The target is a DUF192 domain-containing protein from the bacterial phylum Chloroflexota, and the sequence used here may be a single domain of it. The binding site consists mostly of loops, with a helix and parts of strands alongside. The binder is a 125-residue nanobody.

Target sequence: MPEMVQVMVDQKVIANQVIYADTYQLRRQGVLGKEKLETNEGVLLVSSSSTGMSLFHSIHMFGVPFELAVAWLTRNRKIIHTKLAKPGRIYFPPGFFTDTAYILELHPEHYELLQGSTEISWEENGR

Starting nanobody: EVQLVESGGGLVQPGGSLRLSCAASGFTISSYIMAWFRQAPGKEREGVSGIDIGAGTTYYADSVKGRFTISSDNAKNTVYLQMNSLRPEDTAVYYCARIRREWEGRIFSLKVDYWGKGTLVTVSS

Here is the predicted structure of the unmutated complex.
């Protein structure tokens, strides 16, 4: 089973069934194959960089028939960009050298909250 | 074997200019994005400029726009960084980097897969 995390804003849990996607297979799968996302579900995409640096993380919504609330996060878990992502579209970070460590994908109900927030926290299971 | 060898660093006064070179071997630069990063003492490595040679597109960090110019000589398999109007805050070790494109399902990212050894640039009165 993949590691699950509880995602919080201002110390309040907003989603408690968020996949901590820190492997190639988990990032590749993401939300693909789902017909919908429940309000407590999501995916936290963790940047893969064994040699140091990974940049310009864009996402596409082909094969995803529902909207997502998306946030790009720094390694310090600060929100640097948010989008309400719609089926069949592509979304980019704000610049070429944007240092993104995480991309958080949640139910669209959380979009306004993410827009109004500066950082995200979560609790990781194990260790 | 992939190698990136930087040269052209040195000591220069504020307002001066330097030209950095990155000689690449073991691959053809026109098939990649090539970039310059820098690291000042006590700071994290940061992006400076990039060039997608195949697409003819260049990129610059806001702090260097208008002062630095990235270019390439494909026949020499070499990338250049022309640095004008240098400031003390430009003092750093400058690294050449090769960047490859990566797709993981719905995610497109750019990964640095090779770094050069670096060349020191010091801007000081």
């Amino acid at each position: 089973m993949p590691e699950m995390v509880q995602v919080m804003v201002d110390q309040k849990v907003i989603a408690n069934q968020v996949i901590y996607a820190d492997t190639y297979q988990l990032r590749r799968q993401g939300v693909l194959g789902k017909e919908k996302l429940e309000t407590n579900e999501g995916v936290l995409l963790v940047s893969s960089s064994s040699t140091g640096m990974s940049l310009f993380h864009s996402i596409h919504m082909f094969g995803v028939p529902f909207e997502l609330a998306v946030a790009w996060l720094t390694r310090n878990r600060k929100i640097i960009h948010t989008k309400l992502a719609k089926p069949g579209r592509i979304y980019f970070p704000p610049g070429f050298f944007t240092d993104t460590a995480y991309i958080l994908e949640l139910h669209p109900e959380h979009y306004e909250l993410l827009q109004g927030s500066t950082e995200i926290s979560w609790e990781e299971n194990g260790r | 074997e992939v190698q990136l060898v930087e040269s052209g660093g040195g000591l220069v006064q504020p307002g001066g200019s330097l030209r950095l070179s990155c000689a690449a071997s073991g691959f053809t630069i026109s098939s990649y994005i090539m970039a310059w990063f820098r690291q000042a003492p006590g700071k994290e490595r940061e992006g400076v400029s990039g060039i997608d040679i195949g697409a003819g597109t260049t990129y610059y960090a806001d702090s260097v726009k208008g002062r630095f110019t990235i270019s390439s000589d494909n026949a020499k398999n070499t990338v250049y960084l022309q640095m004008n109007s240098l400031r003390p805050e430009d003092t750093a070790v400058y690294y050449c980097a090769r960047i490859r494109r990566e797709w993981e399902g719905r995610i497109f990212s750019l990964k640095v897969d090779y770094w050069g050894k670096g060349t020191l640039v010091t801007v000081s009165s």

The structures and binding effects described here are all computed, so they are informed estimates rather than measurements. Residues are numbered sequentially along each chain, not by an antibody scheme.

In the starting model, the nanobody's CDR3 loop runs along the target loop from Met53 to His60, forming backbone hydrogen bonds, and reaches the helix bearing Tyr24 and Arg27. The nanobody's framework and CDR2 meet the target's Met53, Phe96 and Phe97. Each variant is built from, and compared with, the best design so far, called the reference. At first this is the starting nanobody.

## Variant 1: Gly50→Asn

Gly50, in the nanobody's CDR2, only grazes the target's Phe97. With asparagine in its place, predicted binding is reduced.

Asn50 touches both Phe96 and Phe97 of the target, so more contact is not necessarily better. Space beside these rings is probably tight, and a polar amide gives up water there for little in return. Glycine stays.

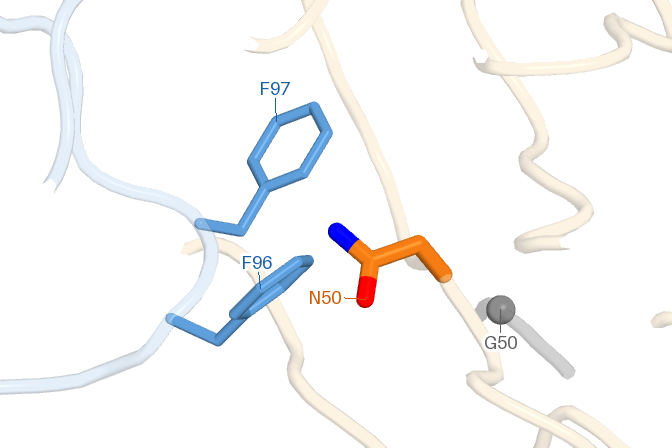
Gly50→Asn beside the target's Phe96 and Phe97, with the old side chain in gray, the new one in orange and target residues in blue. The close-ups each come from a single predicted structure, whose polar contacts are dashed; the description keeps to bonds found in a majority of the models.

## Variant 2: Glu104→Asp

In CDR3, Glu104 rests against the target's Tyr24 and forms a salt bridge with its Arg27. Shortening it to aspartate reduces predicted binding.

Asp104 keeps both interactions, so the local contacts do not explain the drop. The shorter side chain may reach Arg27 less comfortably. A separate salt bridge, from the nanobody's Glu44 to the target's Arg75, also disappears. The reference stands.

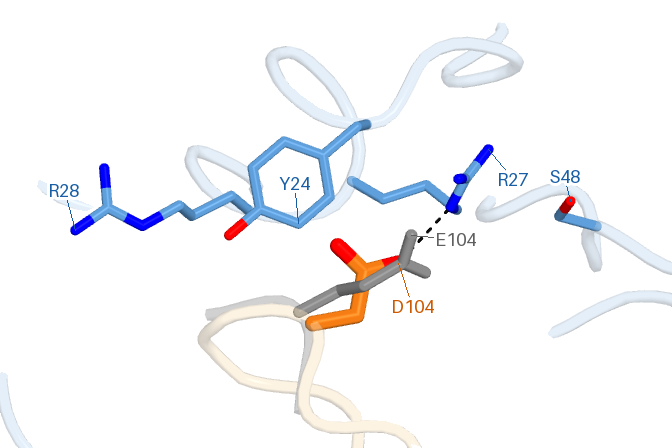
Glu104→Asp with the target's Tyr24, Arg27, Arg28 and Ser48.

## Variant 3: Glu104→Val, Ser109→Arg and Val112→Pro

Three CDR3 positions change together. Glu104 pairs with the target's Arg27, Ser109 touches its His57, and Val112 makes a backbone hydrogen bond to its Met53. Predicted binding is improved, and this variant becomes the reference.

Val104 lies against Tyr24 and Arg27 without a salt bridge. Arg109 retains the His57 contact and adds hydrogen bonds to the target's Ser47. Pro112 trades the backbone bond for nonpolar contact with the target's Met53 and Leu55, and its ring may stiffen the loop. The gain cannot be assigned to any single swap. It comes despite the loss of the Glu44 salt bridge and of a hydrogen bond from the nanobody's Gly105 to the target's His60.

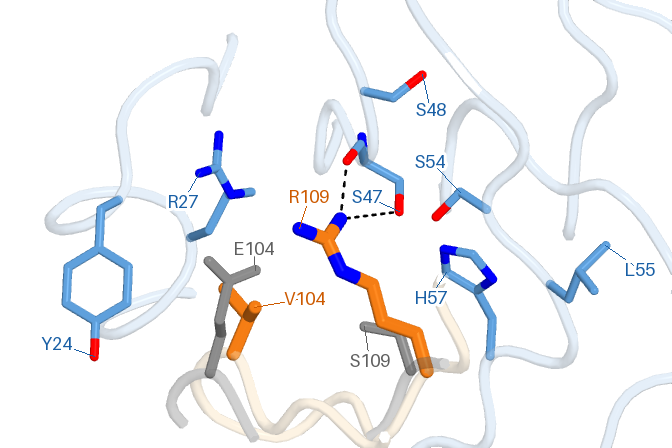
Ser109→Arg and Glu104→Val among target residues including Tyr24, Arg27, Ser47 and His57.

## Variant 4: Ile99→Leu

Ile99, at the base of CDR3, has no consistent contact with the target. Swapping it for leucine improves predicted binding.

Leu99 reaches the target's Leu55 and Phe96. The two isomers have the same size, but leucine branches farther from the backbone, which probably places its methyl groups on this hydrophobic patch. Elsewhere, the nanobody's Val104 picks up the target's Arg28, while Phe108 and Lys111 lose hydrogen bonds to the target backbone. Leu99 is carried forward.

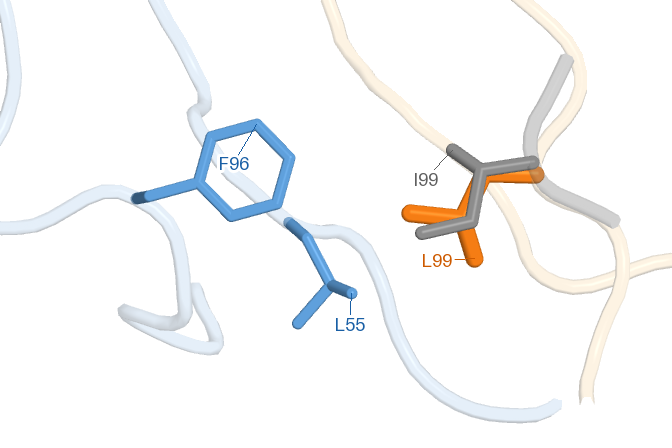
Ile99→Leu next to the target's Leu55 and Phe96.

## Variant 5: Arg109→Thr, Leu110→Ser and Pro112→Tyr

In the reference, Arg109 touches the target's His57 and sits near the like-charged Arg27. Leu110 bonds backbone to backbone with the target's Leu55 and nestles among Leu55, Phe56 and Phe96, while Pro112 covers Met53 and Leu55. These swaps greatly reduce predicted binding.

The complex can no longer be modelled with confidence, so there are no new contacts to read. A small polar serine would be a poor filler for the hydrophobic space around position 110, though the other swaps may share the blame. None is kept.

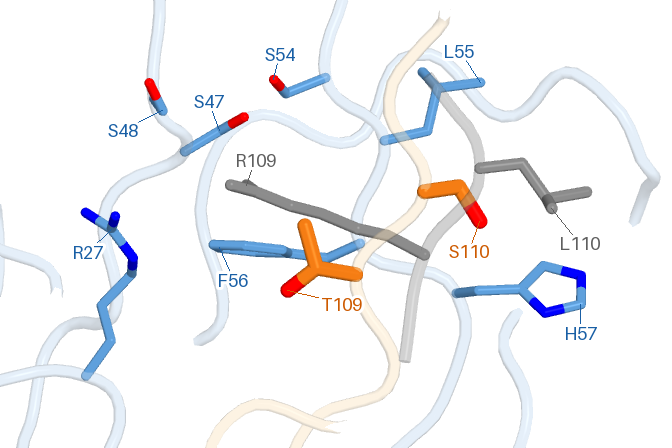
Leu110→Ser and Arg109→Thr near target residues including Ser47, Leu55, Phe56 and His57.

## Variant 6: Phe108→Asp, Leu110→Val and Pro112→Leu

The nanobody's Phe108 lies against the target's Phe56 and shares a backbone hydrogen bond with its Ser58. Leu110 and Pro112 flank the target's Leu55 as before. Predicted binding is sharply reduced.

No reliable binding geometry emerges. Aspartate would bring a charge next to an aromatic ring, valine has less reach than leucine, and removing proline loosens the backbone. Any of these could contribute, and the reference is retained.

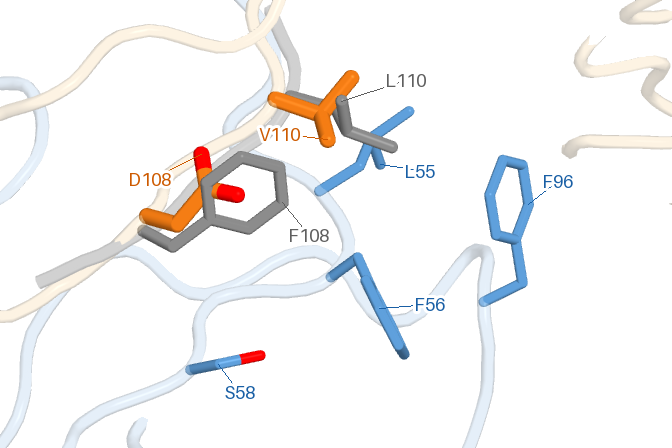
Leu110→Val and Phe108→Asp, laid onto the reference pose, with the target's Leu55, Phe56, Ser58 and Phe96.

## Variant 7: Ala35→Leu

Ala35, at the end of CDR1, touches the target's Phe97 with its methyl group. Leucine here leaves predicted binding much reduced.

This lone swap makes the nanobody's placement uncertain. Leucine is chemically a good partner for phenylalanine, so size is the likelier problem: it may occupy room that Phe97 needs or disturb the nanobody's own packing. Alanine stays.

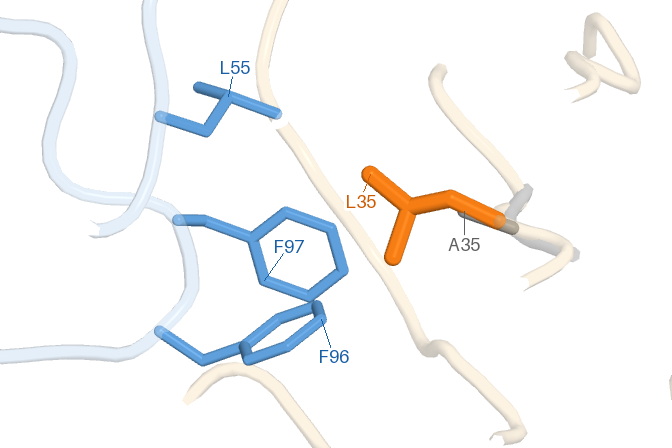
Ala35→Leu, laid onto the reference pose, beside the target's Leu55, Phe96 and Phe97.

## Variant 8: Ile33→Tyr, Gly50→Leu and Val104→Met

Ile33 in CDR1 contacts the target's Phe96, and Gly50 brushes its Phe97. Val104 lies along the target helix at Tyr24, Arg27 and Arg28. The combination brings a large reduction in predicted binding.

The modelled complex is too uncertain to interpret. Two swaps add bulk beside the target's phenylalanine pair, so crowding is plausible, in line with variants 1 and 7. The effect of Met104 cannot be separated out, and all three swaps are dropped.

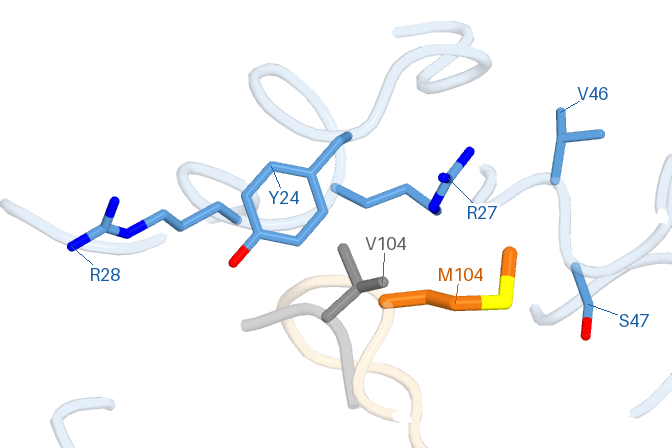
Val104→Met with the target's Tyr24, Arg27, Arg28, Val46 and Ser47.

## Variant 9: Leu99→Val

The nanobody's Leu99 spans the target's Leu55 and Phe96. When it becomes valine, predicted binding is reduced.

Val99 has no lasting contact with the target, and a hydrogen bond gained between the nanobody's Arg109 and the target's Ser47 does not compensate. Valine, like the original isoleucine, branches close to the backbone. Together they suggest that this position needs leucine's shape as well as its hydrophobicity. Leu99 remains.

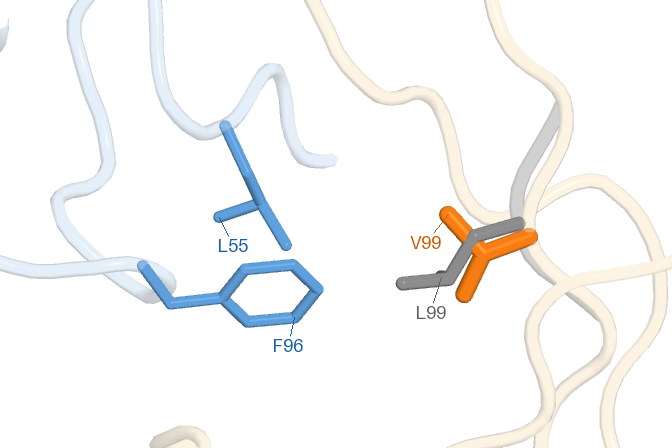
Leu99→Val alongside the target's Leu55 and Phe96.

## Variant 10: Leu110→Ala, Lys111→Ile and Pro112→Asp

Leu110 sits among the target's Leu55, Phe56 and Phe96, Lys111 only skims its Thr51 and Met53, and Pro112 rests on Met53 and Leu55. Predicted binding is heavily reduced.

The prediction finds no dependable pose. Alanine probably leaves a gap, and aspartate would put a charge on a nonpolar surface. Like variants 5 and 6, this one replaces Leu110 and Pro112 together, which points to the pair without showing which matters more. The reference holds.

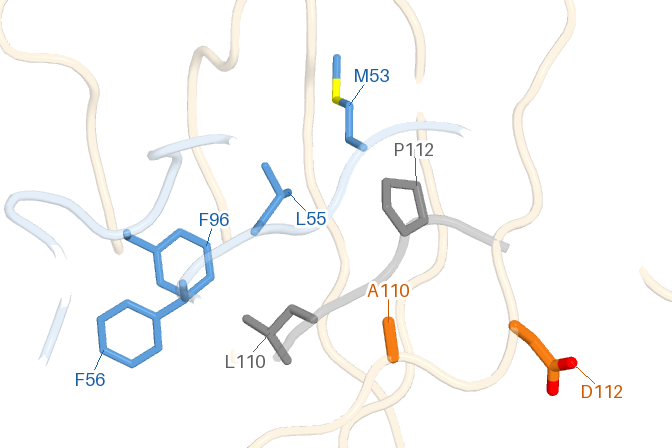
Leu110→Ala and Pro112→Asp, laid onto the reference pose, with the target's Met53, Leu55, Phe56 and Phe96.

## Variant 11: Val104→Glu

Val104 touches the target's Tyr24, Arg27 and Arg28, and this swap returns the position to its starting residue. Predicted binding is improved, giving a new reference.

Glu104 restores the salt bridge with Arg27 while staying against Tyr24. The nanobody's Gly105 regains its hydrogen bond to the target's His60, and its Ile107 shifts from the target's Leu45 to Arg27. A negative charge evidently suits this arginine-bearing helix. The result also suggests that the gain in variant 3 came from Arg109, Pro112 or both, with valine merely carried along.

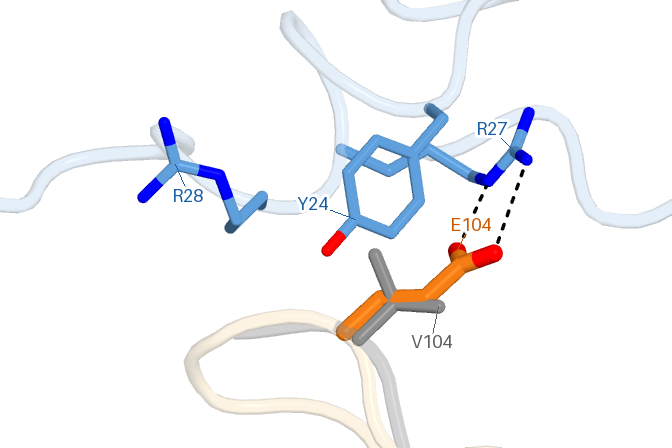
Val104→Glu facing the target's Tyr24, Arg27 and Arg28.

## Variant 12: Gly50→Met

The nanobody's Gly50 still makes only glancing contact with the target's Phe97. Methionine in this position reduces predicted binding severely.

No trustworthy arrangement of the two proteins results. Methionine is flexible and nonpolar, so polarity alone cannot account for the trouble at position 50. Lack of room would fit asparagine, methionine and the leucine in variant 8 alike. Glycine is kept.

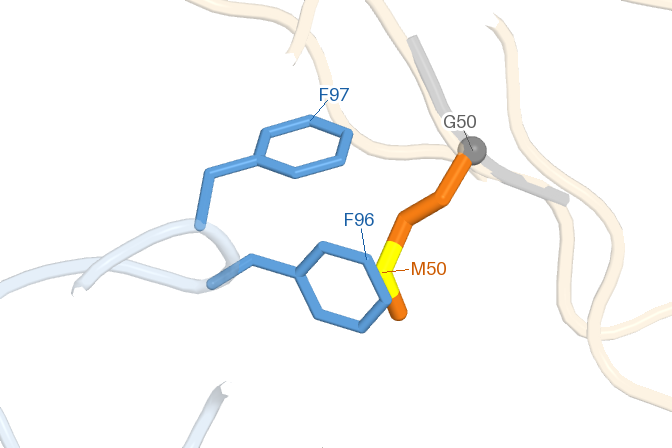
Gly50→Met, laid onto the reference pose, near the target's Phe96 and Phe97.

## Variant 13: Arg106→Ser

Arg106 in CDR3 lies against the target's Leu32, His60 and Val64, hydrogen-bonds to the His60 backbone and forms a salt bridge with the target's Glu105. With serine, predicted binding is greatly reduced.

Ser106 keeps the backbone-to-backbone bond with His60 and can hydrogen-bond to Glu105, but the salt bridge and side-chain packing are gone. The nanobody's Arg109 also loses hold of the target's Ser47. Arginine probably serves as an anchor, its long stem filling a partly nonpolar space while its tip meets an opposite charge. It stays.

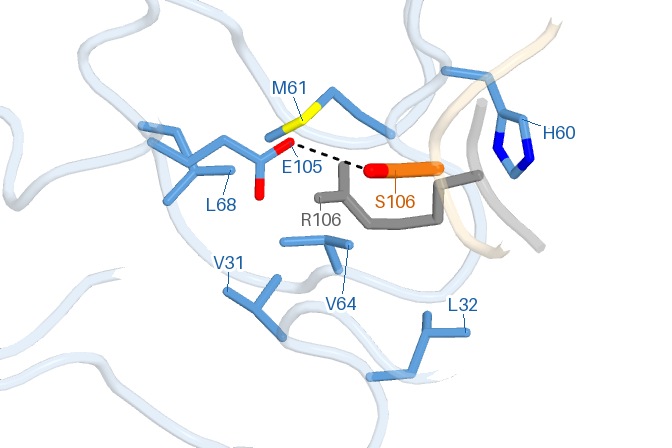
Arg106→Ser among target residues including Leu32, His60, Val64 and Glu105.

## Variant 14: Glu104→Tyr

The restored Glu104 touches the target's Tyr24 and pairs with its Arg27. Introducing tyrosine reduces predicted binding.

Tyr104 contacts both residues but cannot form a salt bridge. Other contacts slip too: the nanobody's Leu99 leaves the target's Leu55, and its Ile107 exchanges Arg27 and His57 for Leu45. Since glutamate outperforms aspartate, valine and tyrosine, both charge and length appear to matter. The reference keeps Glu104.

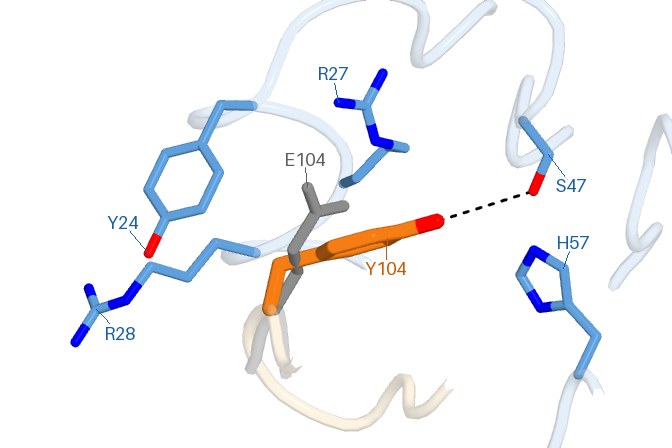
Glu104→Tyr with the target's Tyr24, Arg27, Arg28, Ser47 and His57.

## Variant 15: Arg109→Leu

The nanobody's Arg109 touches the target's Ser47 and His57 and hydrogen-bonds to the Ser47 backbone, although it is close to the positive Arg27. Predicted binding is reduced when leucine replaces it.

Leu109 retains only the His57 contact. Among other shifts, the nanobody's Gly105 loses its bond to the target's His60, and Leu110 loses side-chain contact with the target's Leu55. Reaching Ser47 with a long hydrogen-bond donor seems to outweigh any repulsion from Arg27, so arginine is retained.

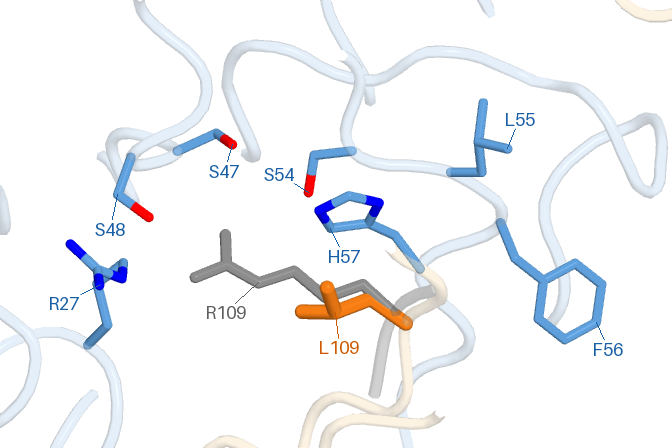
Arg109→Leu near target residues including Arg27, Ser47, Leu55 and His57.

The best design overall is variant 11, which differs from the start by Ile99→Leu, Ser109→Arg and Val112→Pro. Its predicted binding is greatly improved over the starting nanobody, and its interface is modelled with confidence.

Final nanobody: EVQLVESGGGLVQPGGSLRLSCAASGFTISSYIMAWFRQAPGKEREGVSGIDIGAGTTYYADSVKGRFTISSDNAKNTVYLQMNSLRPEDTAVYYCARLRREWEGRIFRLKPDYWGKGTLVTVSS

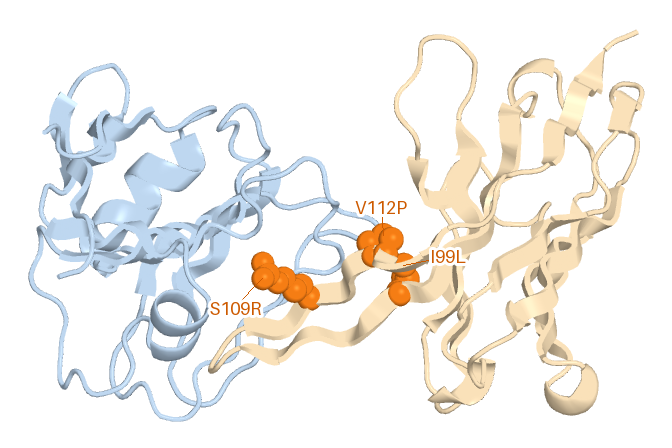
The whole final complex, with the target in pale blue, the nanobody in pale orange and the side chains that differ from the start as orange spheres.

For this target, the predictions favor a CDR3 that follows the target loop through backbone hydrogen bonds to Leu55, Ser58 and His60, with long charged or polar side chains around it. Arginine at nanobody position 106 meets the target's Glu105 and nearby nonpolar residues, glutamate at 104 pairs with the target's Arg27, and arginine at 109 reaches the target's Ser47.

The target's hydrophobic patch of Met53, Leu55, Phe56, Phe96 and Phe97 calls for nonpolar side chains that fit closely. Leucine is favored at nanobody position 99. Leu110 and Pro112 look worth keeping, though neither is tested alone, and the framework's Phe37 and Trp115 also cover this patch but are never varied. The predictions argue against adding bulk at nanobody positions 35 and 50 beside the target's Phe97, shortening or neutralizing Glu104, trimming Arg106, or replacing Leu110 and Pro112 together.